User: The target is 50S ribosomal protein L29 from Cytophagales: MAFETKTKLKIEKRISELKTIQSDYFKTKKSERPSEGLDTAREELNRLKTILANSYRGRENSQEDTDFVNSTFA

The starting design is an antibody Fv: VH: QVQLVESGGVVVQPGGSLRLSCAASGFAFKFYFMHWVRQAPGKGLEWVSLINNVGSIIHYSDSVKGRFTISRDNSKNSLYLQMNSLRTEDTALYYCAKNRGTGPSSSYLDAWGQGTLVTVSS VL: QSVLTQPPSASGTPGQRVTISCSGSSAKFESYYVNWYQHLPGTAPKLLIYSNNKRPSGVPDRFSGSKSGTSASLAISGLQSEDEADYYCAAFLNVRTLVFGGGTKLTVL

In silico complex, binder last:
């Protein structure tokens, strides 16, 4: 359903952190970068963006995504 | 070449406190979620805690919540576990473990240290 | 939270195929990814299988994982004496807690 304002702010902070991770990755010497790349960080970023977009547009998030937000950010 | 070295395990009395350290090398520590896992004598593996790459997301097992604090210092490539209000059931070999990916999609612990022994005994 | 249940022991002779089960008590288990770890006493645990059925580099292909319904399975074909170890399944529940099964002690006869 609707998330509290403090929860949305924590999600926005995490989104900012994930963008910083992307920047740091490309600033890191190629030989020292994660060999797995950024796939899992990008998955988290996209998931959180979708969750916030659904919340702002009055769309339901899945129960799985709602549980994730409530356990991680609430 | 990935290496995790735990330290700080000693004998301590019930109610006491102890801080464990884990020194990481051979990988870009600041990108990875990190975990503590423990094994009591004669028992199986028990997950203790995780911390994300910057320390903004932290989770604990119910058995340690409120007593243990996980933290990290990315400038020192180090992971920590502050253990307070220790109990005899906290006696275990404590492992530091590296999550495989740079995000939380699954917790696959693809590198582990050899562990540091904590004994909580009167 | 669901408990991951493994048999406490398993055994086989060299060359045989052995399976070790891991079952969850919750319907949510079907949506979880299962990992398997090998633990030789006195050494660090080692990741054998991730994401139900994928092997990390360096793990022999005689180790395989599968998952169906509320059960996951580790299979070891061509059993060798060095496979004698403790084996743990694990799952990441609700994207915040990692749970290990109780472990299975595999004896190679």
């Amino acid at each position: 359903m609707a998330f509290e304002t403090k929860t949305k702010l924590k999600i926005e902070k995490r989104i900012s952190e994930l963008k910083t991770i992307q920047s740091d990755y490309f600033k890191t010497k190629k030989s020292e970068r994660p060999s797995e790349g950024l796939d899992t960080a990008r998955e988290e970023l996209n998931r959180l963006k979708t969750i916030l977009a659904n919340s702002y547009r009055g769309r339901e998030n899945s129960q799985e995504d709602t549980d994730f937000v409530n356990s991680t950010f609430a | 070449q990935v290496q995790l070295v735990e330290s700080g395990g000693v004998v301590v009395q019930p109610g006491g406190s102890l801080r464990l350290s884990c020194a990481a090398s051979g990988f870009a520590f600041k990108f990875y979620f990190m975990h503590w896992v423990r094994q009591a004598p004669g028992k199986g593996l028990e997950w203790v805690s995780l911390i994300n790459n910057v320390g903004s997301i932290i989770h604990y097992s119910d058995s340690v919540k409120g007593r243990f604090t996980i933290s990290r210092d990315n400038s020192k490539n180090s992971l920590y576990l502050q253990m307070n209000s220790l109990r005899t059931e906290d006696t275990a070999l404590y492992y530091c473990a590296k999550n495989r990916g740079t995000g939380p999609s699954s917790s696959y612990l693809d590198a582990w240290g050899q562990g540091t022994l904590v004994t909580v005994s009167s | 939270q669901s408990v991951l249940t493994q048999p406490p022991s398993a055994s086989g002779t060299p060359g045989q195929r052995v399976t070790i089960s891991c079952s969850g008590s919750s319907a949510k288990f079907e949506s979880y990814y299962v990992n398997w770890y090998q633990h030789l006493p006195g050494t660090a645990p080692k990741l054998l299988i991730y994401s139900n059925n994928k092997r990390p580099s360096g793990v022999p292909d005689r180790f395989s994982g599968s998952k169906s319904g509320t059960s996951a399975s580790l299979a070891i074909s061509g059993l060798q004496s060095e496979d004698e170890a403790d084996y743990y399944c694990a799952a990441f529940l609700n994207v915040r807690t990692l749970v290990f099964g109780g472990g299975t002690k595999l004896t190679v006869l």

How does it sit on the target?

Expert: Mostly through its heavy chain, with residues numbered sequentially along each chain. In CDR-H1, heavy F31 lies against target I21, D24, Y25 and P34. CDR-H2 hydrogen-bonds to target R14 and E17, while CDR-H3 meets target T40 and E44. Light V95 and R96 reach target F68 and S71. All structures and outcomes here come from a prediction model, and real binding may differ.

User: The starting design is our template, which each substitution is compared against. What does heavy S56T/S105P do?

Expert: Heavy S56 hydrogen-bonds to target E17, and heavy S105 grazes target T40 and E43. Predicted affinity decreases sharply, and the variant cannot be placed reliably. Branching at 56 or a stiffer backbone at 105 could be responsible.

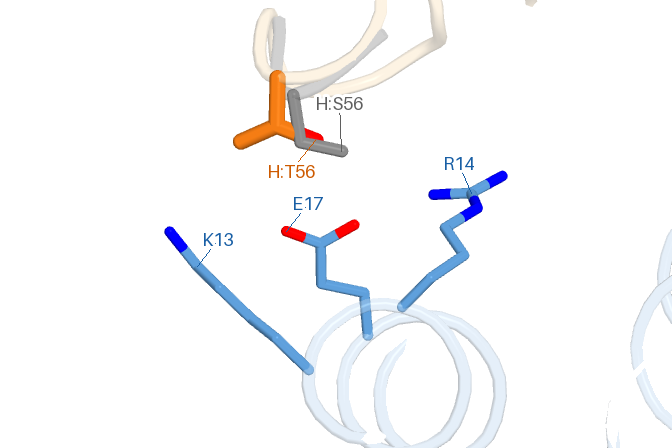
Heavy S56T overlaid on the template's pose near target K13, R14 and E17, with the old side chain gray, the new one orange and target residues blue. The close-ups each come from a single predicted structure, whose polar contacts are dashed; the text goes by what most predictions agree on, which may be fewer bonds.

User: What about heavy K30S with light N94G?

Expert: Heavy K30 brushes target D24 and T28, and light N94 brushes target S71. The pair brings a predicted loss and leaves the pose uncertain. Losing a positive charge near target D24 may matter, as may a floppier CDR-L3.

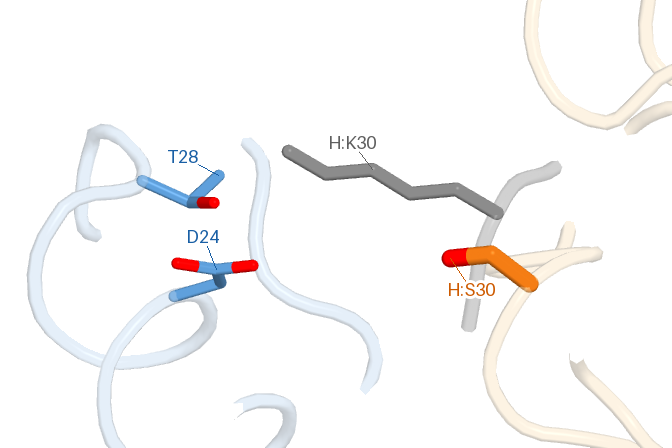
Heavy K30S with target D24 and T28.

User: And heavy F33L/G103D?

Expert: Heavy F33 just reaches target R14 and E44, while the backbone of heavy G103 hydrogen-bonds to target T40. The modelled interface deteriorates, with no dependable pose. An aspartate near target E44 could be repelled, but this step cannot separate the two substitutions.

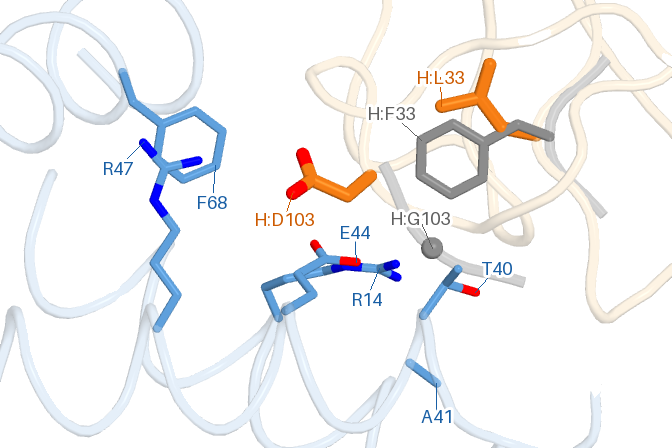
Heavy F33L/G103D with target R14, T40 and E44.

User: How does heavy P104I fare?

Expert: Heavy P104 rests against target E44. Predicted affinity increases, and this becomes the template. The isoleucine keeps that contact, reaches target F68 and adds a backbone hydrogen bond to E44, though heavy I57 loses target F73. The gain probably comes from hydrophobic reach and a backbone NH, which proline lacks.

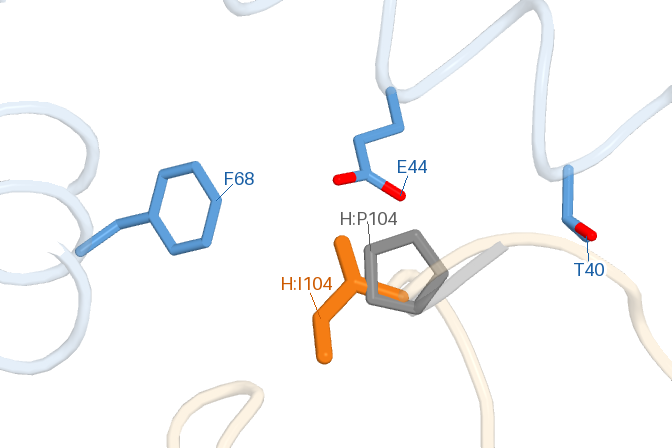
Heavy P104I with target T40, E44 and F68.

User: What happens with heavy N53P?

Expert: Heavy N53 hydrogen-bonds to target R14 and lies against I21. The result is a large predicted loss. Proline hardly reaches target I21 and loses the bond to R14, suggesting that this position needs a polar partner for the arginine.

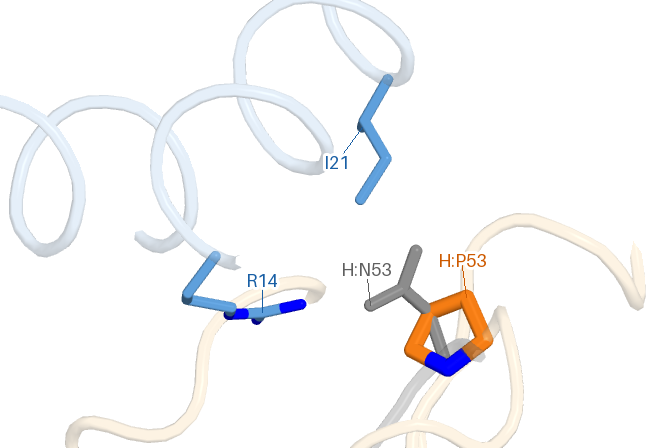
Heavy N53P with target R14 and I21.

User: What does heavy R100Y change?

Expert: In this template, heavy R100 leans on target E36 and forms a salt bridge with it. Predicted affinity is about level, so the arginine stays. Tyrosine still touches target E36, heavy Y32 gains a hydrogen bond to it, and heavy I57 regains target F73. These may offset the missing salt bridge.

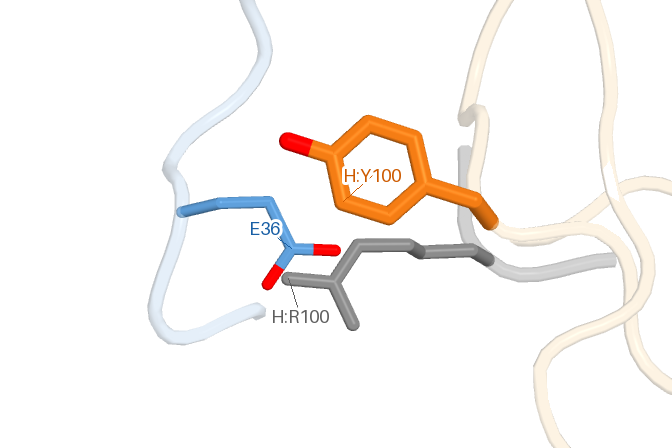
Heavy R100Y with target E36.

User: And heavy F31V?

Expert: Heavy F31 covers target I21, D24, Y25 and P34. The modelled interface deteriorates badly, and no trustworthy pose emerges. Valine is probably too short to span this largely hydrophobic patch.

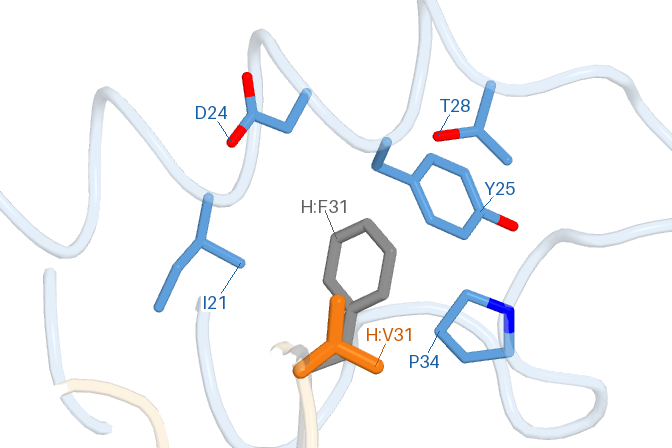
Heavy F31V overlaid on the template's pose, with target I21, D24, Y25 and P34.

User: How about heavy G101R?

Expert: Heavy G101 makes only glancing contact with target T40. Predicted affinity decreases steeply, with the placement unresolved. Despite the target glutamates nearby, the loop may lack room for arginine or depend on glycine's flexibility.

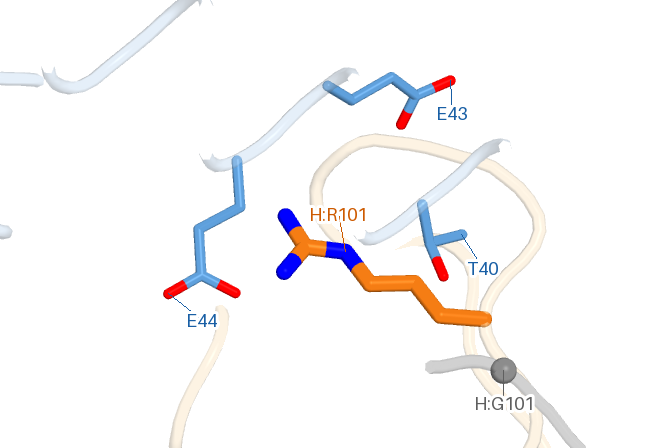
Heavy G101R overlaid on the template's pose, with target T40, E43 and E44.

User: What does heavy G103S do on its own?

Expert: Heavy G103 bonds through its backbone to target T40. There is a large predicted loss. Serine touches target T40 and E44 and bonds to the T40 backbone, and light N94 and R96 gain bonds to target S71. However, heavy T102 loses its backbone bond to target T40, and heavy S105 its bond to target E43. Even a small side chain seems to disturb this loop, consistent with the step containing G103D.

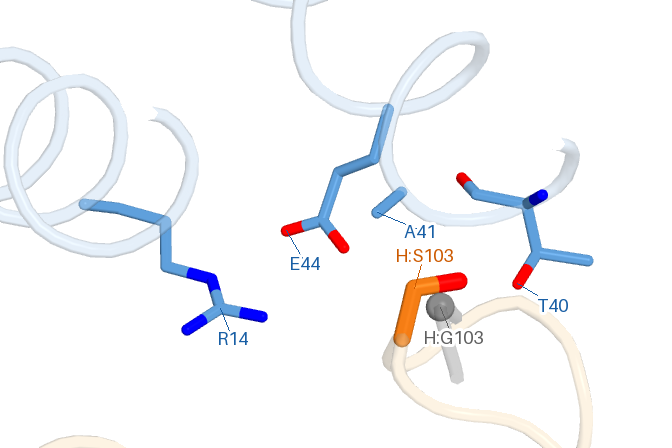
Heavy G103S with target T40, A41 and E44.

User: What about heavy N53L?

Expert: This replaces the asparagine that contacts target R14 and I21. The modelled interface deteriorates severely, and the pose is uncertain. Leucine is similar in size but, like proline, has no side-chain group to accept a hydrogen bond from target R14, a likely reason for both losses.

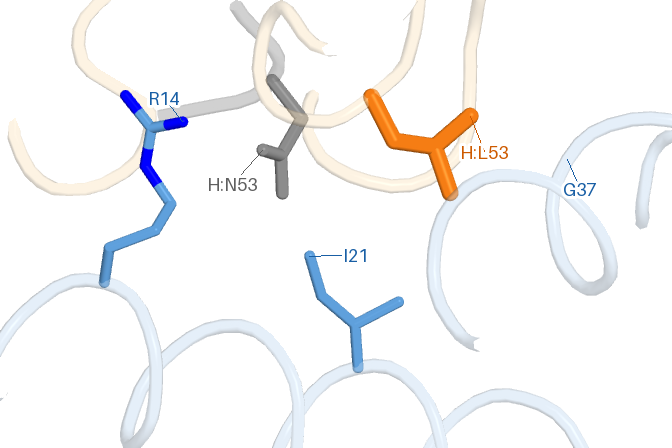
Heavy N53L with target R14 and I21.

User: And heavy R100L?

Expert: Again the arginine paired with target E36 is removed. Predicted affinity decreases. Leucine still touches target E36, while heavy F31 gains target T28 and light K28 forms a salt bridge with target D67. Unlike the tyrosine variant, this one gains no hydrogen bond to E36, which may explain the difference.

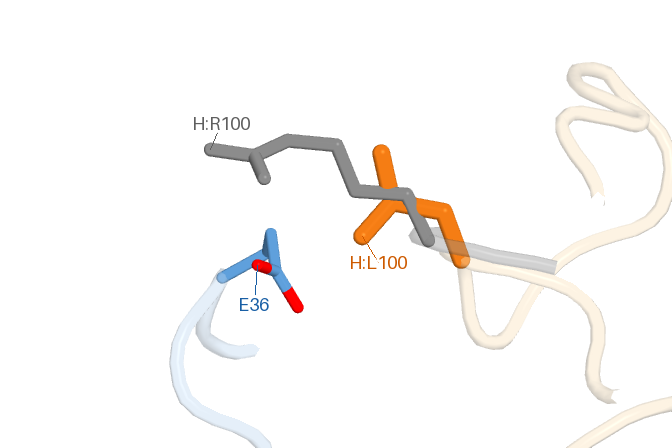
Heavy R100L with target E36.

User: How does heavy I104R compare?

Expert: Heavy I104 sits against target E44 and F68, with a backbone bond to E44. A large predicted loss follows, without a reliable pose. Arginine retains the backbone NH, so the side chain is the likely problem: long and charged, it may suit neither target F68 nor the nearby R47.

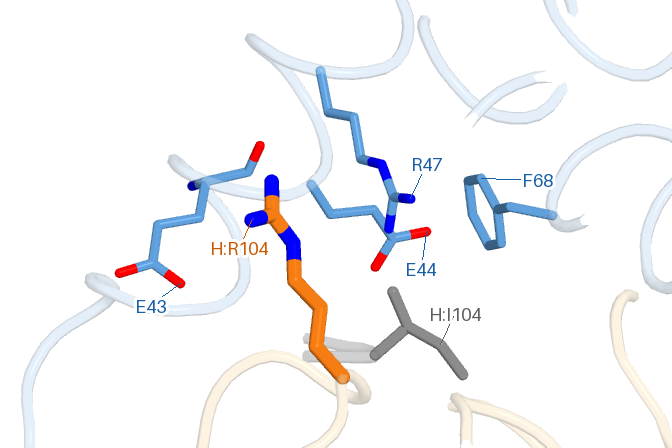
Heavy I104R overlaid on the template's pose, with target E44, R47 and F68.

User: What comes of heavy N52S/N53Q?

Expert: Heavy N52 skims target R14 and E17, and heavy N53 bonds to R14 and touches I21. The modelled interface improves, making this the template. Glutamine keeps both of the N53 contacts and also reaches target E17. Heavy S52 and the backbones of heavy V54 and G55 now hydrogen-bond to that glutamate, and heavy F33 settles against target R14. Heavy R100 loses target E36, and heavy S105 its bond to E43. The richer network around E17 probably outweighs this, though neither substitution can be credited alone.

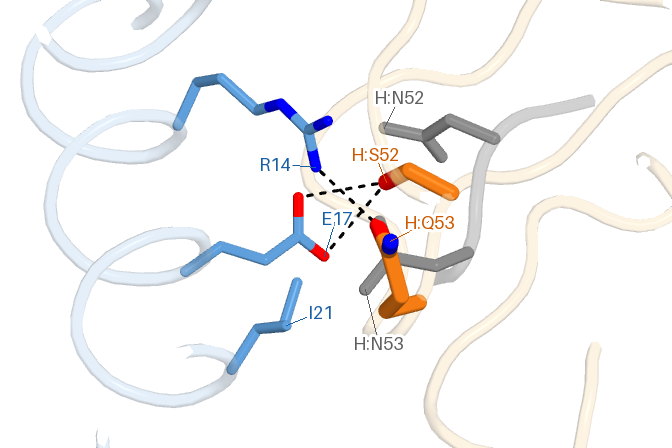
Heavy N52S/N53Q with target R14, E17 and I21.

User: And heavy S52A/S56K?

Expert: Both serines hydrogen-bond to target E17, and heavy S56 also touches target K13 and R14. The outcome is a predicted loss. Alanine scarcely reaches the target. Lysine bonds to target S16 and keeps the backbone bond to E17, but forms no salt bridge. Losing both hydroxyl bonds to E17 is a plausible cause, although contacts with target T72 and P34 are also lost.

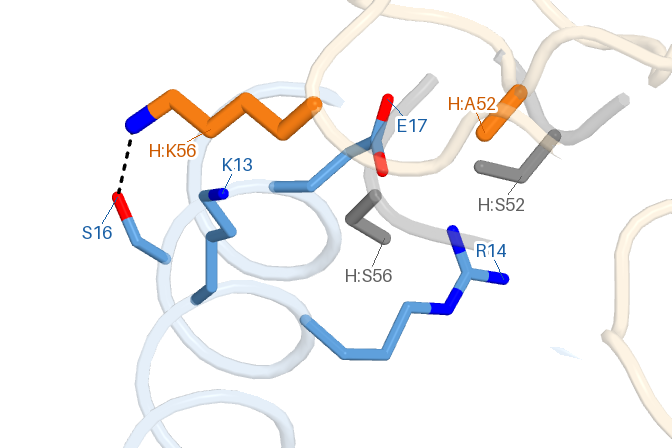
Heavy S52A/S56K with target K13, R14, S16 and E17.

User: What does heavy S105T do?

Expert: Heavy S105 now only grazes target T40. Predicted affinity is essentially unchanged, and the template stands. Threonine brushes target F68 instead, and heavy R100 recovers its salt bridge with target E36. Position 105 appears peripheral enough to accept either residue.

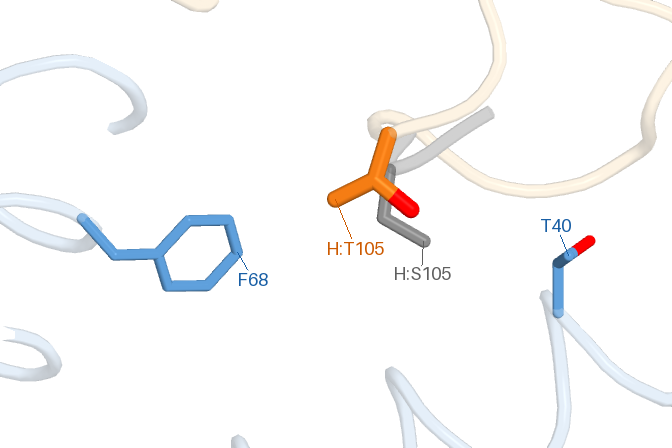
Heavy S105T with target T40 and F68.

User: What about heavy V54A?

Expert: Heavy V54 touches target E17 and bonds to it through the backbone. This gives a predicted gain and is carried into the template. Alanine keeps both interactions. Salt bridges appear between heavy K30 and target D24 and between heavy R100 and target E36, while light V95 loses target T72. Less bulk may let the loops settle better, but the local contacts do not explain the gain.

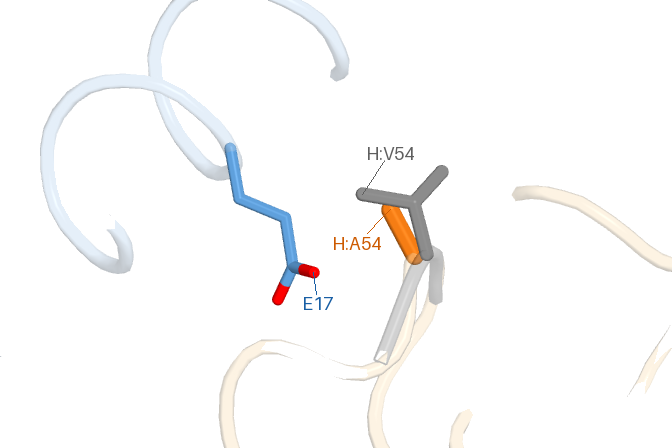
Heavy V54A with target E17.

User: How does heavy F31Y fare?

Expert: Heavy F31 now covers target I21, D24, Y25, T28 and P34. The modelled interface holds about steady, so phenylalanine stays. Tyrosine keeps those contacts and hydrogen-bonds to target T28 and the backbones of D24 and Y25. The cost of taking its hydroxyl out of water may cancel the benefit.

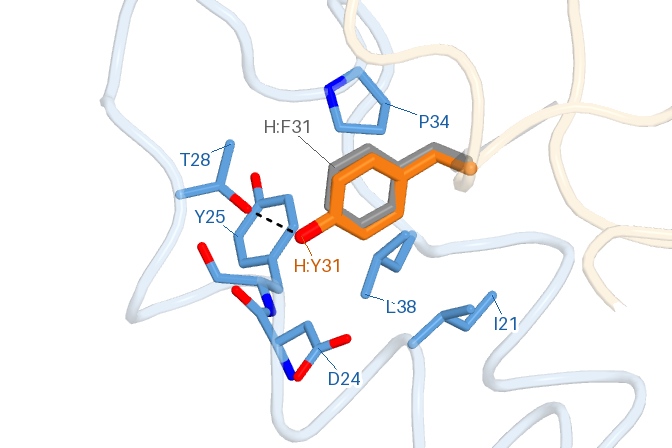
Heavy F31Y with target I21, D24, Y25, T28 and P34.

User: And heavy F31L?

Expert: It replaces the same ring on the same patch. There is no clear predicted gain or loss, and the template is kept. Leucine misses target T28, and heavy T102 loses target L38, but leucine still spans target I21, D24, Y25 and P34. Given valine's result on an earlier template, reach seems to matter more than aromaticity.

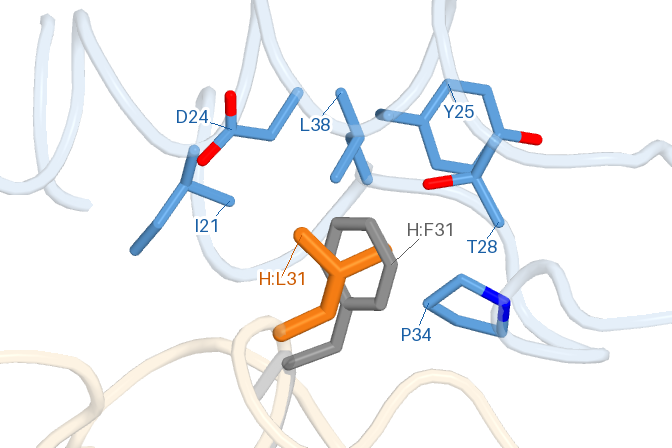
Heavy F31L with target I21, D24, Y25, T28 and P34.

User: Which design comes out best overall?

Expert: The one with heavy N52S/N53Q/V54A/P104I and an unchanged light chain. Its interface is confidently modelled, and it shows a large predicted gain over the start.

Its sequence is: VH: QVQLVESGGVVVQPGGSLRLSCAASGFAFKFYFMHWVRQAPGKGLEWVSLISQAGSIIHYSDSVKGRFTISRDNSKNSLYLQMNSLRTEDTALYYCAKNRGTGISSSYLDAWGQGTLVTVSS VL: QSVLTQPPSASGTPGQRVTISCSGSSAKFESYYVNWYQHLPGTAPKLLIYSNNKRPSGVPDRFSGSKSGTSASLAISGLQSEDEADYYCAAFLNVRTLVFGGGTKLTVL

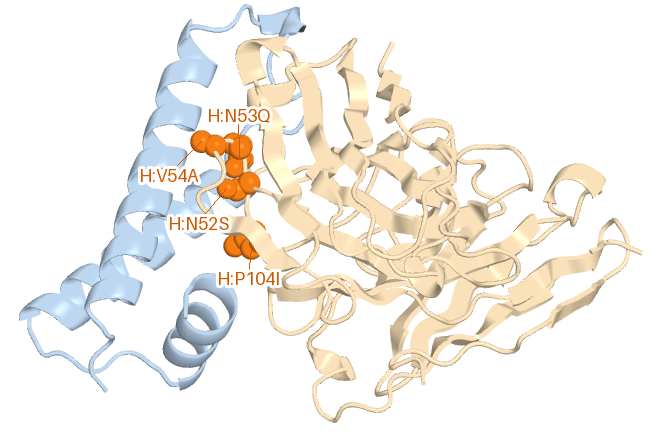
The final complex, with the target pale blue, the binder pale orange and the side chains that differ from the start as orange spheres.

User: What does this target want from a binder?

Expert: The predictions favor a compact, polar CDR-H2 around target R14 and E17: serines at heavy 52 and 56, a side-chain amide at 53, and alanine over valine at 54. The serines were changed only in paired substitutions, so their individual roles are less certain.

They also favor hydrophobic reach in two places. Heavy 31 takes phenylalanine, tyrosine or leucine against target I21, Y25 and P34, and heavy 104 does best with isoleucine, touching target F68 while its backbone bonds to E44. Glycines at heavy 101 and 103 appear to keep heavy T102 seated on target T40. Arginine or tyrosine at heavy 100 suits target E36, and CDR-L3 adds contacts with target F68 and S71.

On the heavy chain, the predictions argue against valine at 31, proline or leucine at 53, leucine at 100, replacing the glycine at 101 or 103, and arginine at 104.